User: The target is a bacterial Tox-PL-2 domain-containing protein.

Target sequence: MVKLNDSQIYQEISKIVNQFELYQCYECAKAVMQWLTDNKIEGKVIELRTRYHDEDYIISDRIGNDQSITTNGKHYGVEVRGRVFDNLSVEGMTRENWLKDFHCQSEEFIITEVGE

Starting nanobody, numbered sequentially along the chain: QVQLVESGGALVQPGGSLRLSCAASGFTTNSSLSRWYRQAPGKEREWVAGIKYKDGYTSYEDSVKGRFTISRDDARNTVYLQMNSLKPEDTAVYYCAKTYFDSSGRAQQYWGQGTQVTVSS

Predicted starting complex, target first:
Amino acid sequence: MVKLNDSQIYQEISKIVNQFELYQCYECAKAVMQWLTDNKIEGKVIELRTRYHDEDYIISDRIGNDQSITTNGKHYGVEVRGRVFDNLSVEGMTRENWLKDFHCQSEEFIITEVGE
Amino acid sequence: QVQLVESGGALVQPGGSLRLSCAASGFTTNSSLSRWYRQAPGKEREWVAGIKYKDGYTSYEDSVKGRFTISRDDARNTVYLQMNSLKPEDTAVYYCAKTYFDSSGRAQQYWGQGTQVTVSS
Repeated sequence: MVKLNDSQIYQEISKIVNQFELYQCYECAKAVMQWLTDNKIEGKVIELRTRYHDEDYIISDRIGNDQSITTNGKHYGVEVRGRVFDNLSVEGMTRENWLKDFHCQSEEFIITEVGE
Repeated sequence: QVQLVESGGALVQPGGSLRLSCAASGFTTNSSLSRWYRQAPGKEREWVAGIKYKDGYTSYEDSVKGRFTISRDDARNTVYLQMNSLKPEDTAVYYCAKTYFDSSGRAQQYWGQGTQVTVSS
């Protein structure tokens, strides 16, 4: 069995996330997790959601035009080998930078590792 | 009417420092998110730094961490970007952007006209 190094893993994940459009963050996370499982690579889904139920909109520094990336106050990424990937860009980010990328009215988020 | 005016851009030698200012006029009822972006010739505009008014939390793009500092002076309604240890790759037009969230939580964004920073020997 040929082991993938981190760079090869990131390249394959980037190909996967590039297939998803805005508002498909959950489907993107599922596809990445399926690929990781198929290749016996450990990863985890990170759910970011607004703390208050009436805050349905999140914006991203990466998007830069202040269009909301969600309509239900939730966004998902997958952390693998120290990087978080989502449908908004083809390259992974550190968890610290990924969390700092998002803004909402209250600036309060709840972070959950999903599937635990 | 909200208006943002950047100033402080100049020609500077590598290793030098500049302080950019973003003076805002106009009023909002909500806290704002202030950010600096930059755009080099032939490149897409990229995020550089941000500061949240609610708690003063700051964040930076990886290539400027430790060299640039965003800050604010609420009395002057001004946001600053202190740029130290400047490199030729920092050459760009720097834009100030402010985001306001309305009562429905939707974002409204305002931009300044930009200030040129040139780092060359």

All structures and outcomes here are computed predictions, untested by experiment.

What does S59R/T99Y do in the binder?

Model: It gives a large predicted loss. In the starting design, S59 in CDR2 rests against target K100, and T99 in CDR3 hydrogen-bonds to target D66. The variant has no reliable pose. Arginine may repel the lysine, or tyrosine may be too bulky.

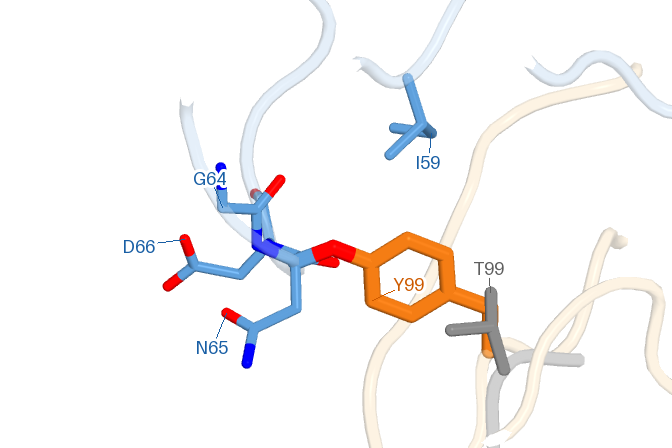
T99Y near target I59, G64, N65 and D66, with the old side chain gray, the new one orange and target residues blue. These views use one predicted model apiece and draw its polar contacts as dashes; some don't hold up in repeat predictions, and the text doesn't count them.

User: What about K52S/Q109W?

Model: This is predicted to impair binding severely. Binder K52 forms a salt bridge with target E107, and binder Q109 hydrogen-bonds to target D66. Both polar contacts are probably at risk, though the variant cannot be placed with confidence.

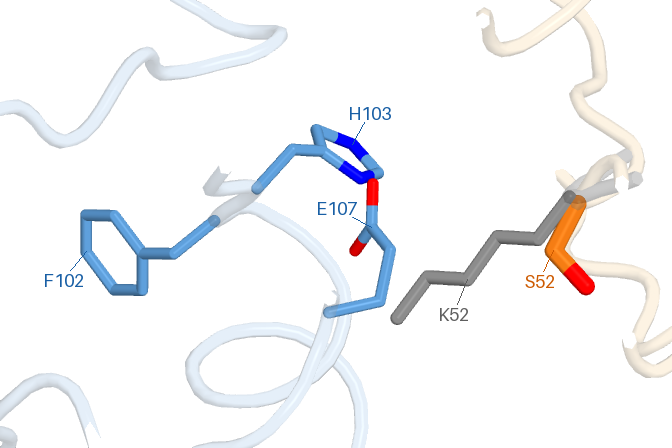
K52S, overlaid on the earlier pose, near target F102, H103 and E107.

User: And R35T alone?

Model: The predicted loss is large. R35 in CDR1 forms salt bridges with target D61 and D66. Threonine is short and neutral, so it presumably leaves those acids without a partner, and no dependable pose emerges.

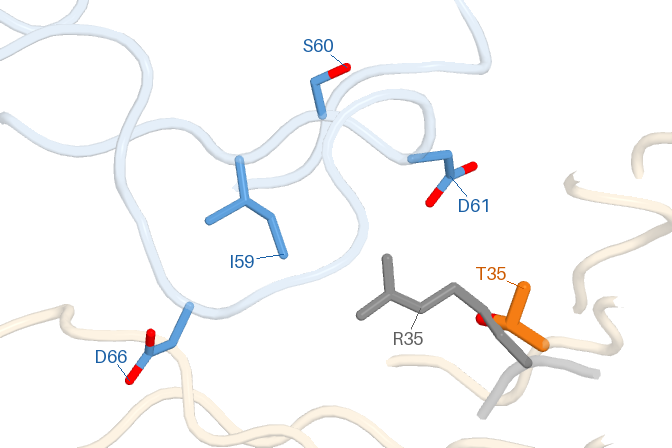
R35T beside target I59, S60, D61 and D66.

User: How does G105N fare?

Model: It is predicted to improve binding and becomes the incumbent. The CDR3 glycine only grazes target Y57 and Q105, whereas asparagine hydrogen-bonds to the target's D54 backbone and packs against its E55 and Q105. The added amide likely anchors the loop. Elsewhere, target K100 gains a hydrogen bond from binder Y57 and loses contact with binder S59.

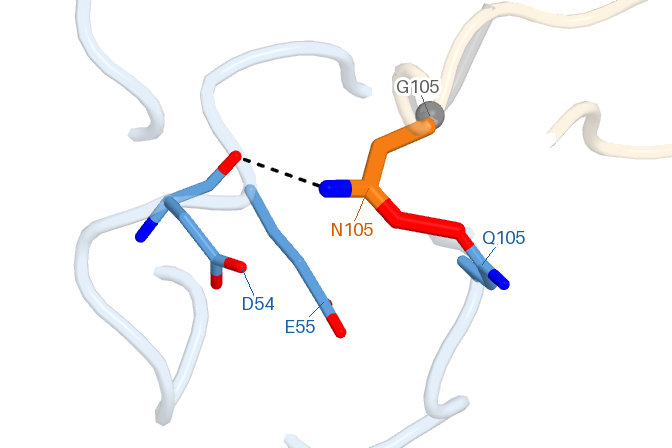
G105N with target D54, E55 and Q105.

User: What does R35K/T99V do on that background?

Model: It brings a predicted gain, and both replacements carry forward. Binder K35 keeps the salt bridge to target D61 but not to D66. V99 trades threonine's contacts with target D66 for packing against target I59, and binder S59 meets target K100 again. Valine resembles threonine in shape and may better suit a hydrophobic neighbor, but neither replacement can be credited alone.

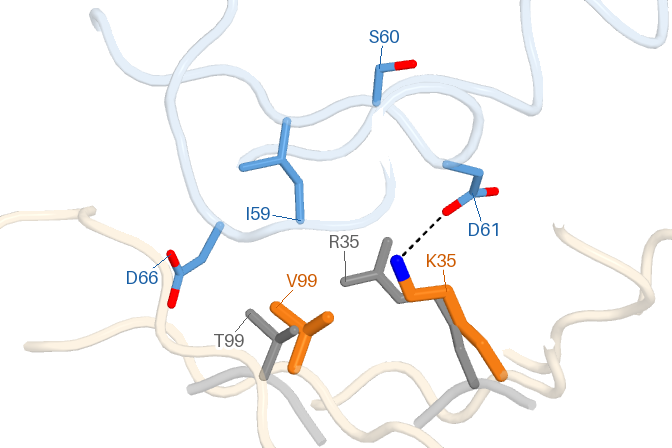
R35K/T99V with target I59, S60, D61 and D66.

User: And D102R/N105P?

Model: A large predicted loss follows. Binder D102 hardly contacts target Q105, while binder N105 bonds to the target's D54 backbone. Proline cannot donate that hydrogen bond and may distort the loop, although without a trustworthy pose the charge reversal remains a suspect too.

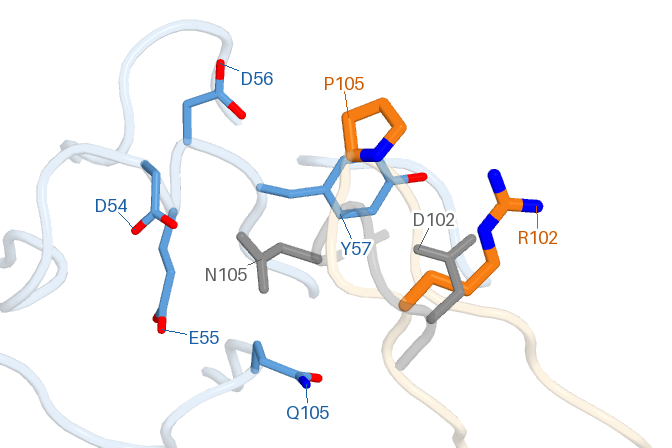
D102R/N105P, overlaid on the earlier pose, near target D54, E55 and Q105.

User: What happens with R106W?

Model: It is predicted to impair binding greatly. Binder R106 lies against target Y57, and arginine's flexible chain and flat, charged tip generally suit aromatic rings. The rigid indole may not fit there, but its placement is too uncertain to tell.

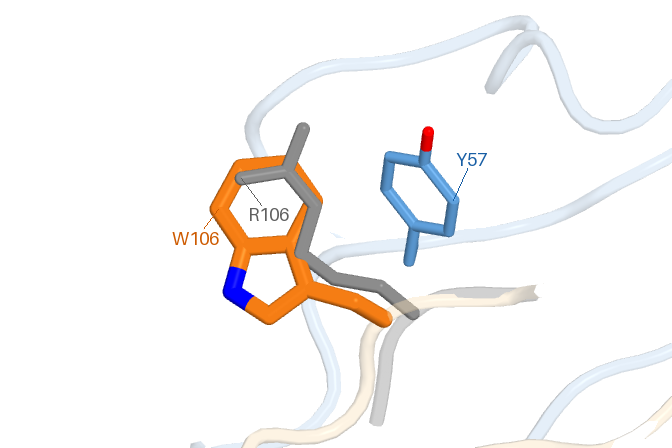
R106W beside target Y57.

User: And A107M, next door?

Model: That is a large predicted loss as well. Binder A107 nestles against target Y57, I59 and D66. Methionine yields no convincing pose, which suggests there is room only for a small side chain.

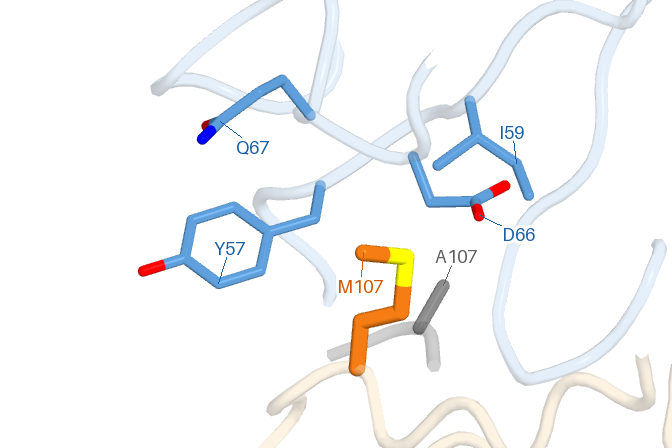
A107M among target Y57, I59, D66 and Q67.

User: How about K54D/Q109R?

Model: The pair is predicted to impair binding sharply. Binder K54 forms a salt bridge with target E108, which aspartate would likely repel. Binder Q109 hydrogen-bonds to the target's G64 backbone and lies along its N65 and D66, a fit arginine may disrupt. No settled pose distinguishes these explanations.

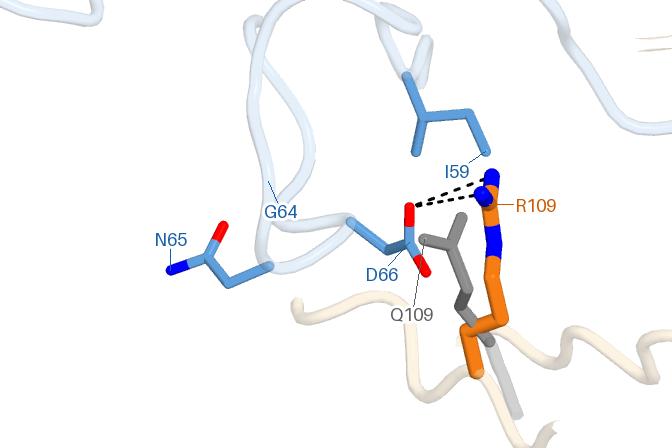
Q109R near target I59, G64, N65 and D66.

User: What comes of A107K/Q108N?

Model: A heavy predicted loss. Binder Q108 only brushes target D66, so the likelier cause is lysine crowding alanine's niche beside target Y57 and I59. That agrees with A107M, though this complex is also poorly defined.

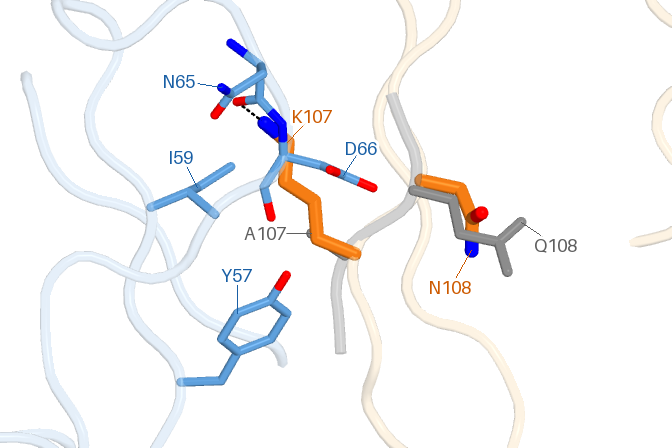
A107K/Q108N with target Y57, I59, N65 and D66.

User: And K35F/T58V?

Model: Here too the predicted loss is large. Phenylalanine cannot reproduce the salt bridge from binder K35 to target D61, while binder T58 scarcely reaches target K100. The pose is uncertain, but R35T also points toward the missing charge.

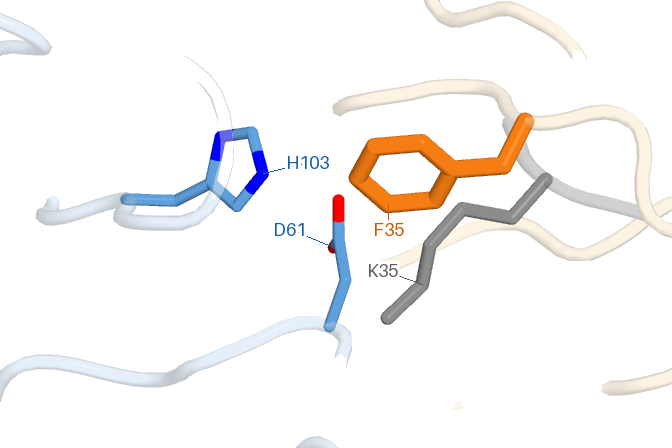
K35F near target D61 and H103.

User: How does K35R/K52R compare?

Model: It gives a predicted gain and is the new incumbent. Binder R35 retains the salt bridge to target D61 and adds a hydrogen bond to the target's S60 backbone. Binder R52 keeps the packing and salt bridge with target E107 and also reaches target H103. Arginine's broader tip seems to add contacts while preserving charge, though either site could supply the benefit.

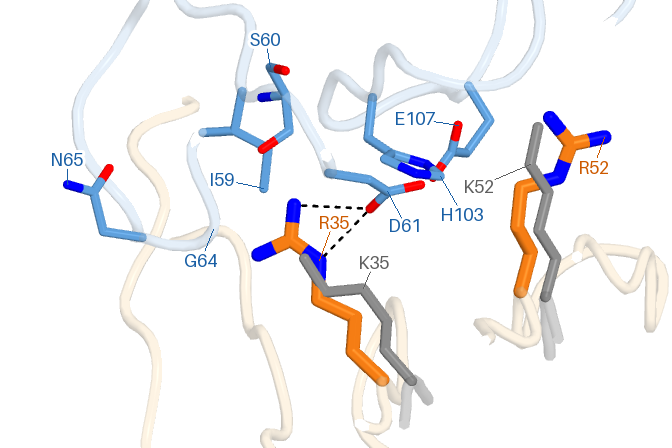
K35R/K52R with target residues including S60, D61, H103 and E107.

User: What about R35K/F101W?

Model: This variant is predicted to improve binding and takes over as the incumbent. Binder F101 packs against target I59, C104 and Q105, and tryptophan extends that coverage to target Y57 and H103. Back at lysine, position 35 keeps target D61 but gives up the S60 bond. Binder R52, N105 and A107 also lose packing against target H103, E55 and D66, respectively. The larger ring plausibly outweighs all this, although it is not tested alone.

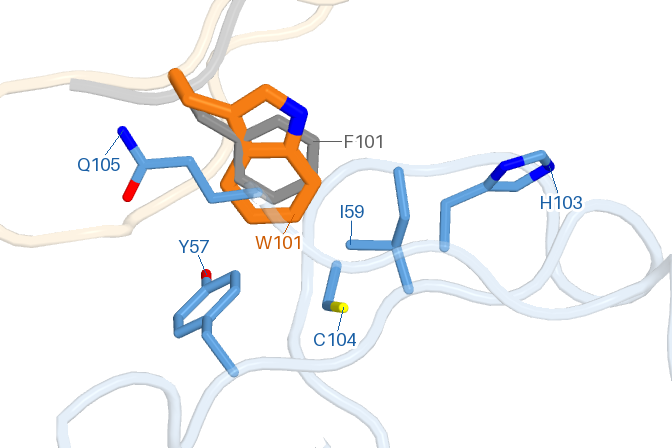
F101W among target Y57, I59, H103, C104 and Q105.

User: And R52G/V99A?

Model: The result is a steep predicted loss. Glycine removes the side chain that pairs with target E107, and alanine shortens the one touching target I59. Either could explain why the binder finds no clear placement.

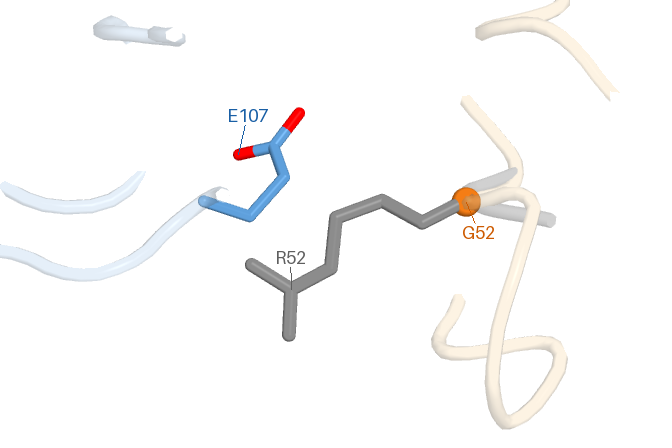
R52G, overlaid on the earlier pose, beside target E107.

User: What does K35I/Q109R do?

Model: It is predicted to impair binding severely. Isoleucine has no charge to offer target D61, and arginine may upset glutamine's fit along target G64, N65 and D66. With no reliable pose, both remain inferences.

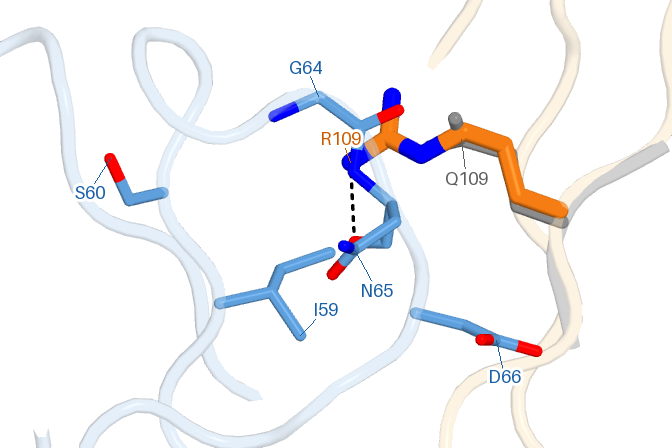
Q109R near target I59, S60, G64, N65 and D66.

User: And K35I/D102S?

Model: Again there is a large predicted loss. Binder I35 loses the salt bridge to target D61 and merely skims target N65. Binder position 102 goes from a marginal touch on target Q105 to no steady contact. The binder's Y37 leaves target D61 and G64, and its V99 leaves target I59, both moving to target N65, while binder S104 gains a bond to the target's D54 backbone. This rearrangement suggests that the charge at 35 helps align its neighbors.

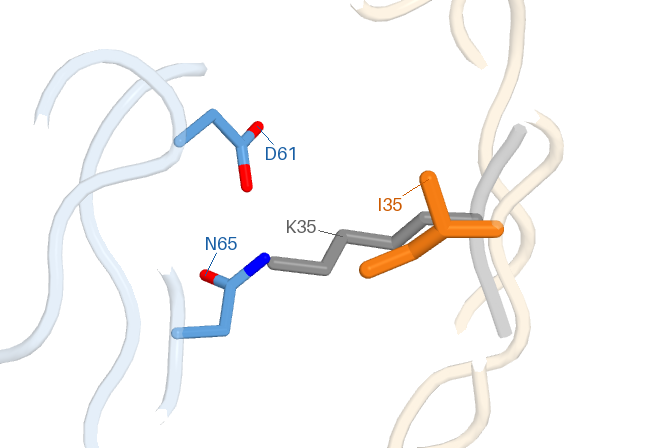
K35I with target D61 and N65.

User: How does N105M/R106L turn out?

Model: It is predicted to impair binding greatly. Binder M105 packs against target D54, E55 and Q105 but lacks asparagine's hydrogen bond to the D54 backbone. Leucine touches target Y57 as arginine does, yet binder W101 and A107 both lose that tyrosine. Nonpolar contact apparently cannot substitute for the original arrangement.

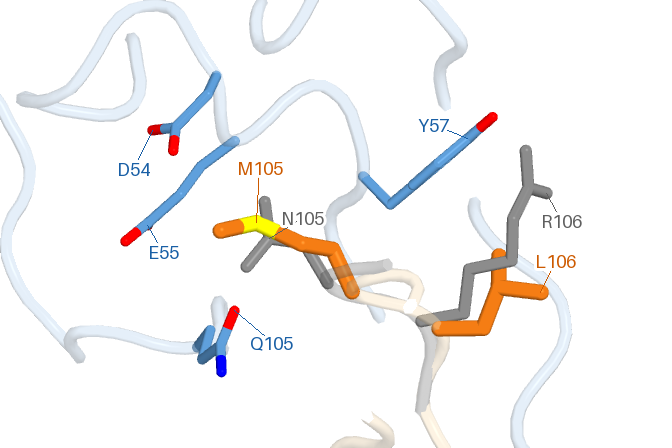
N105M/R106L with target D54, E55, Y57 and Q105.

User: And W101H/R106M?

Model: The predicted loss is large. Binder W101 and R106 both lean on target Y57, and the smaller, more polar histidine probably covers less of the surrounding patch. The modelled complex is too uncertain to apportion blame.

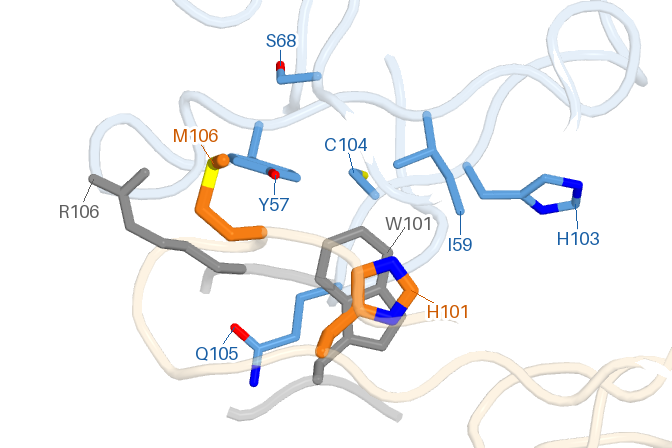
W101H/R106M, overlaid on the earlier pose, near target Y57, I59, H103, C104 and Q105.

User: Which design is best overall, and what does this target want?

Model: The best carries R35K/K52R/T99V/F101W/G105N, a large predicted gain over the start.

Its sequence: QVQLVESGGALVQPGGSLRLSCAASGFTTNSSLSKWYRQAPGKEREWVAGIRYKDGYTSYEDSVKGRFTISRDDARNTVYLQMNSLKPEDTAVYYCAKVYWDSSNRAQQYWGQGTQVTVSS

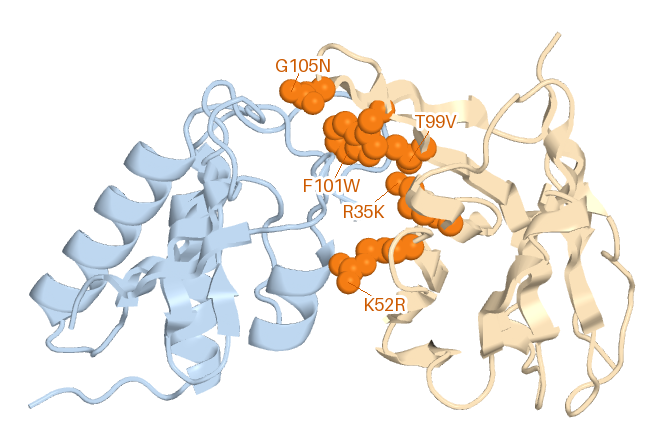
The final complex, with the target pale blue, the binder pale orange and side chains that differ from the start as orange spheres.

The predictions favor positive charges facing the target's acidic loops: lysine or arginine at binder 35 for target D61 and at binder 52 for target E107, plus lysine at binder 54 for target E108.

In CDR3, they favor valine at 99 against target I59, a broad tryptophan at 101 spanning target Y57, I59 and H103 through Q105, and asparagine at 105 to bond with the target's D54 backbone. The best design also retains R106 on target Y57, a small A107 beside it, and Q109 along target G64 to D66, with its own L33, Y37 and W47 supporting the interface.

The predictions disfavor a neutral residue at binder 35, bulk at 107 and tryptophan at 106. On the less direct evidence of paired replacements, they also argue against removing the positive charge at 52 or 54, shrinking 101, losing the hydrogen bond at 105 or enlarging 109.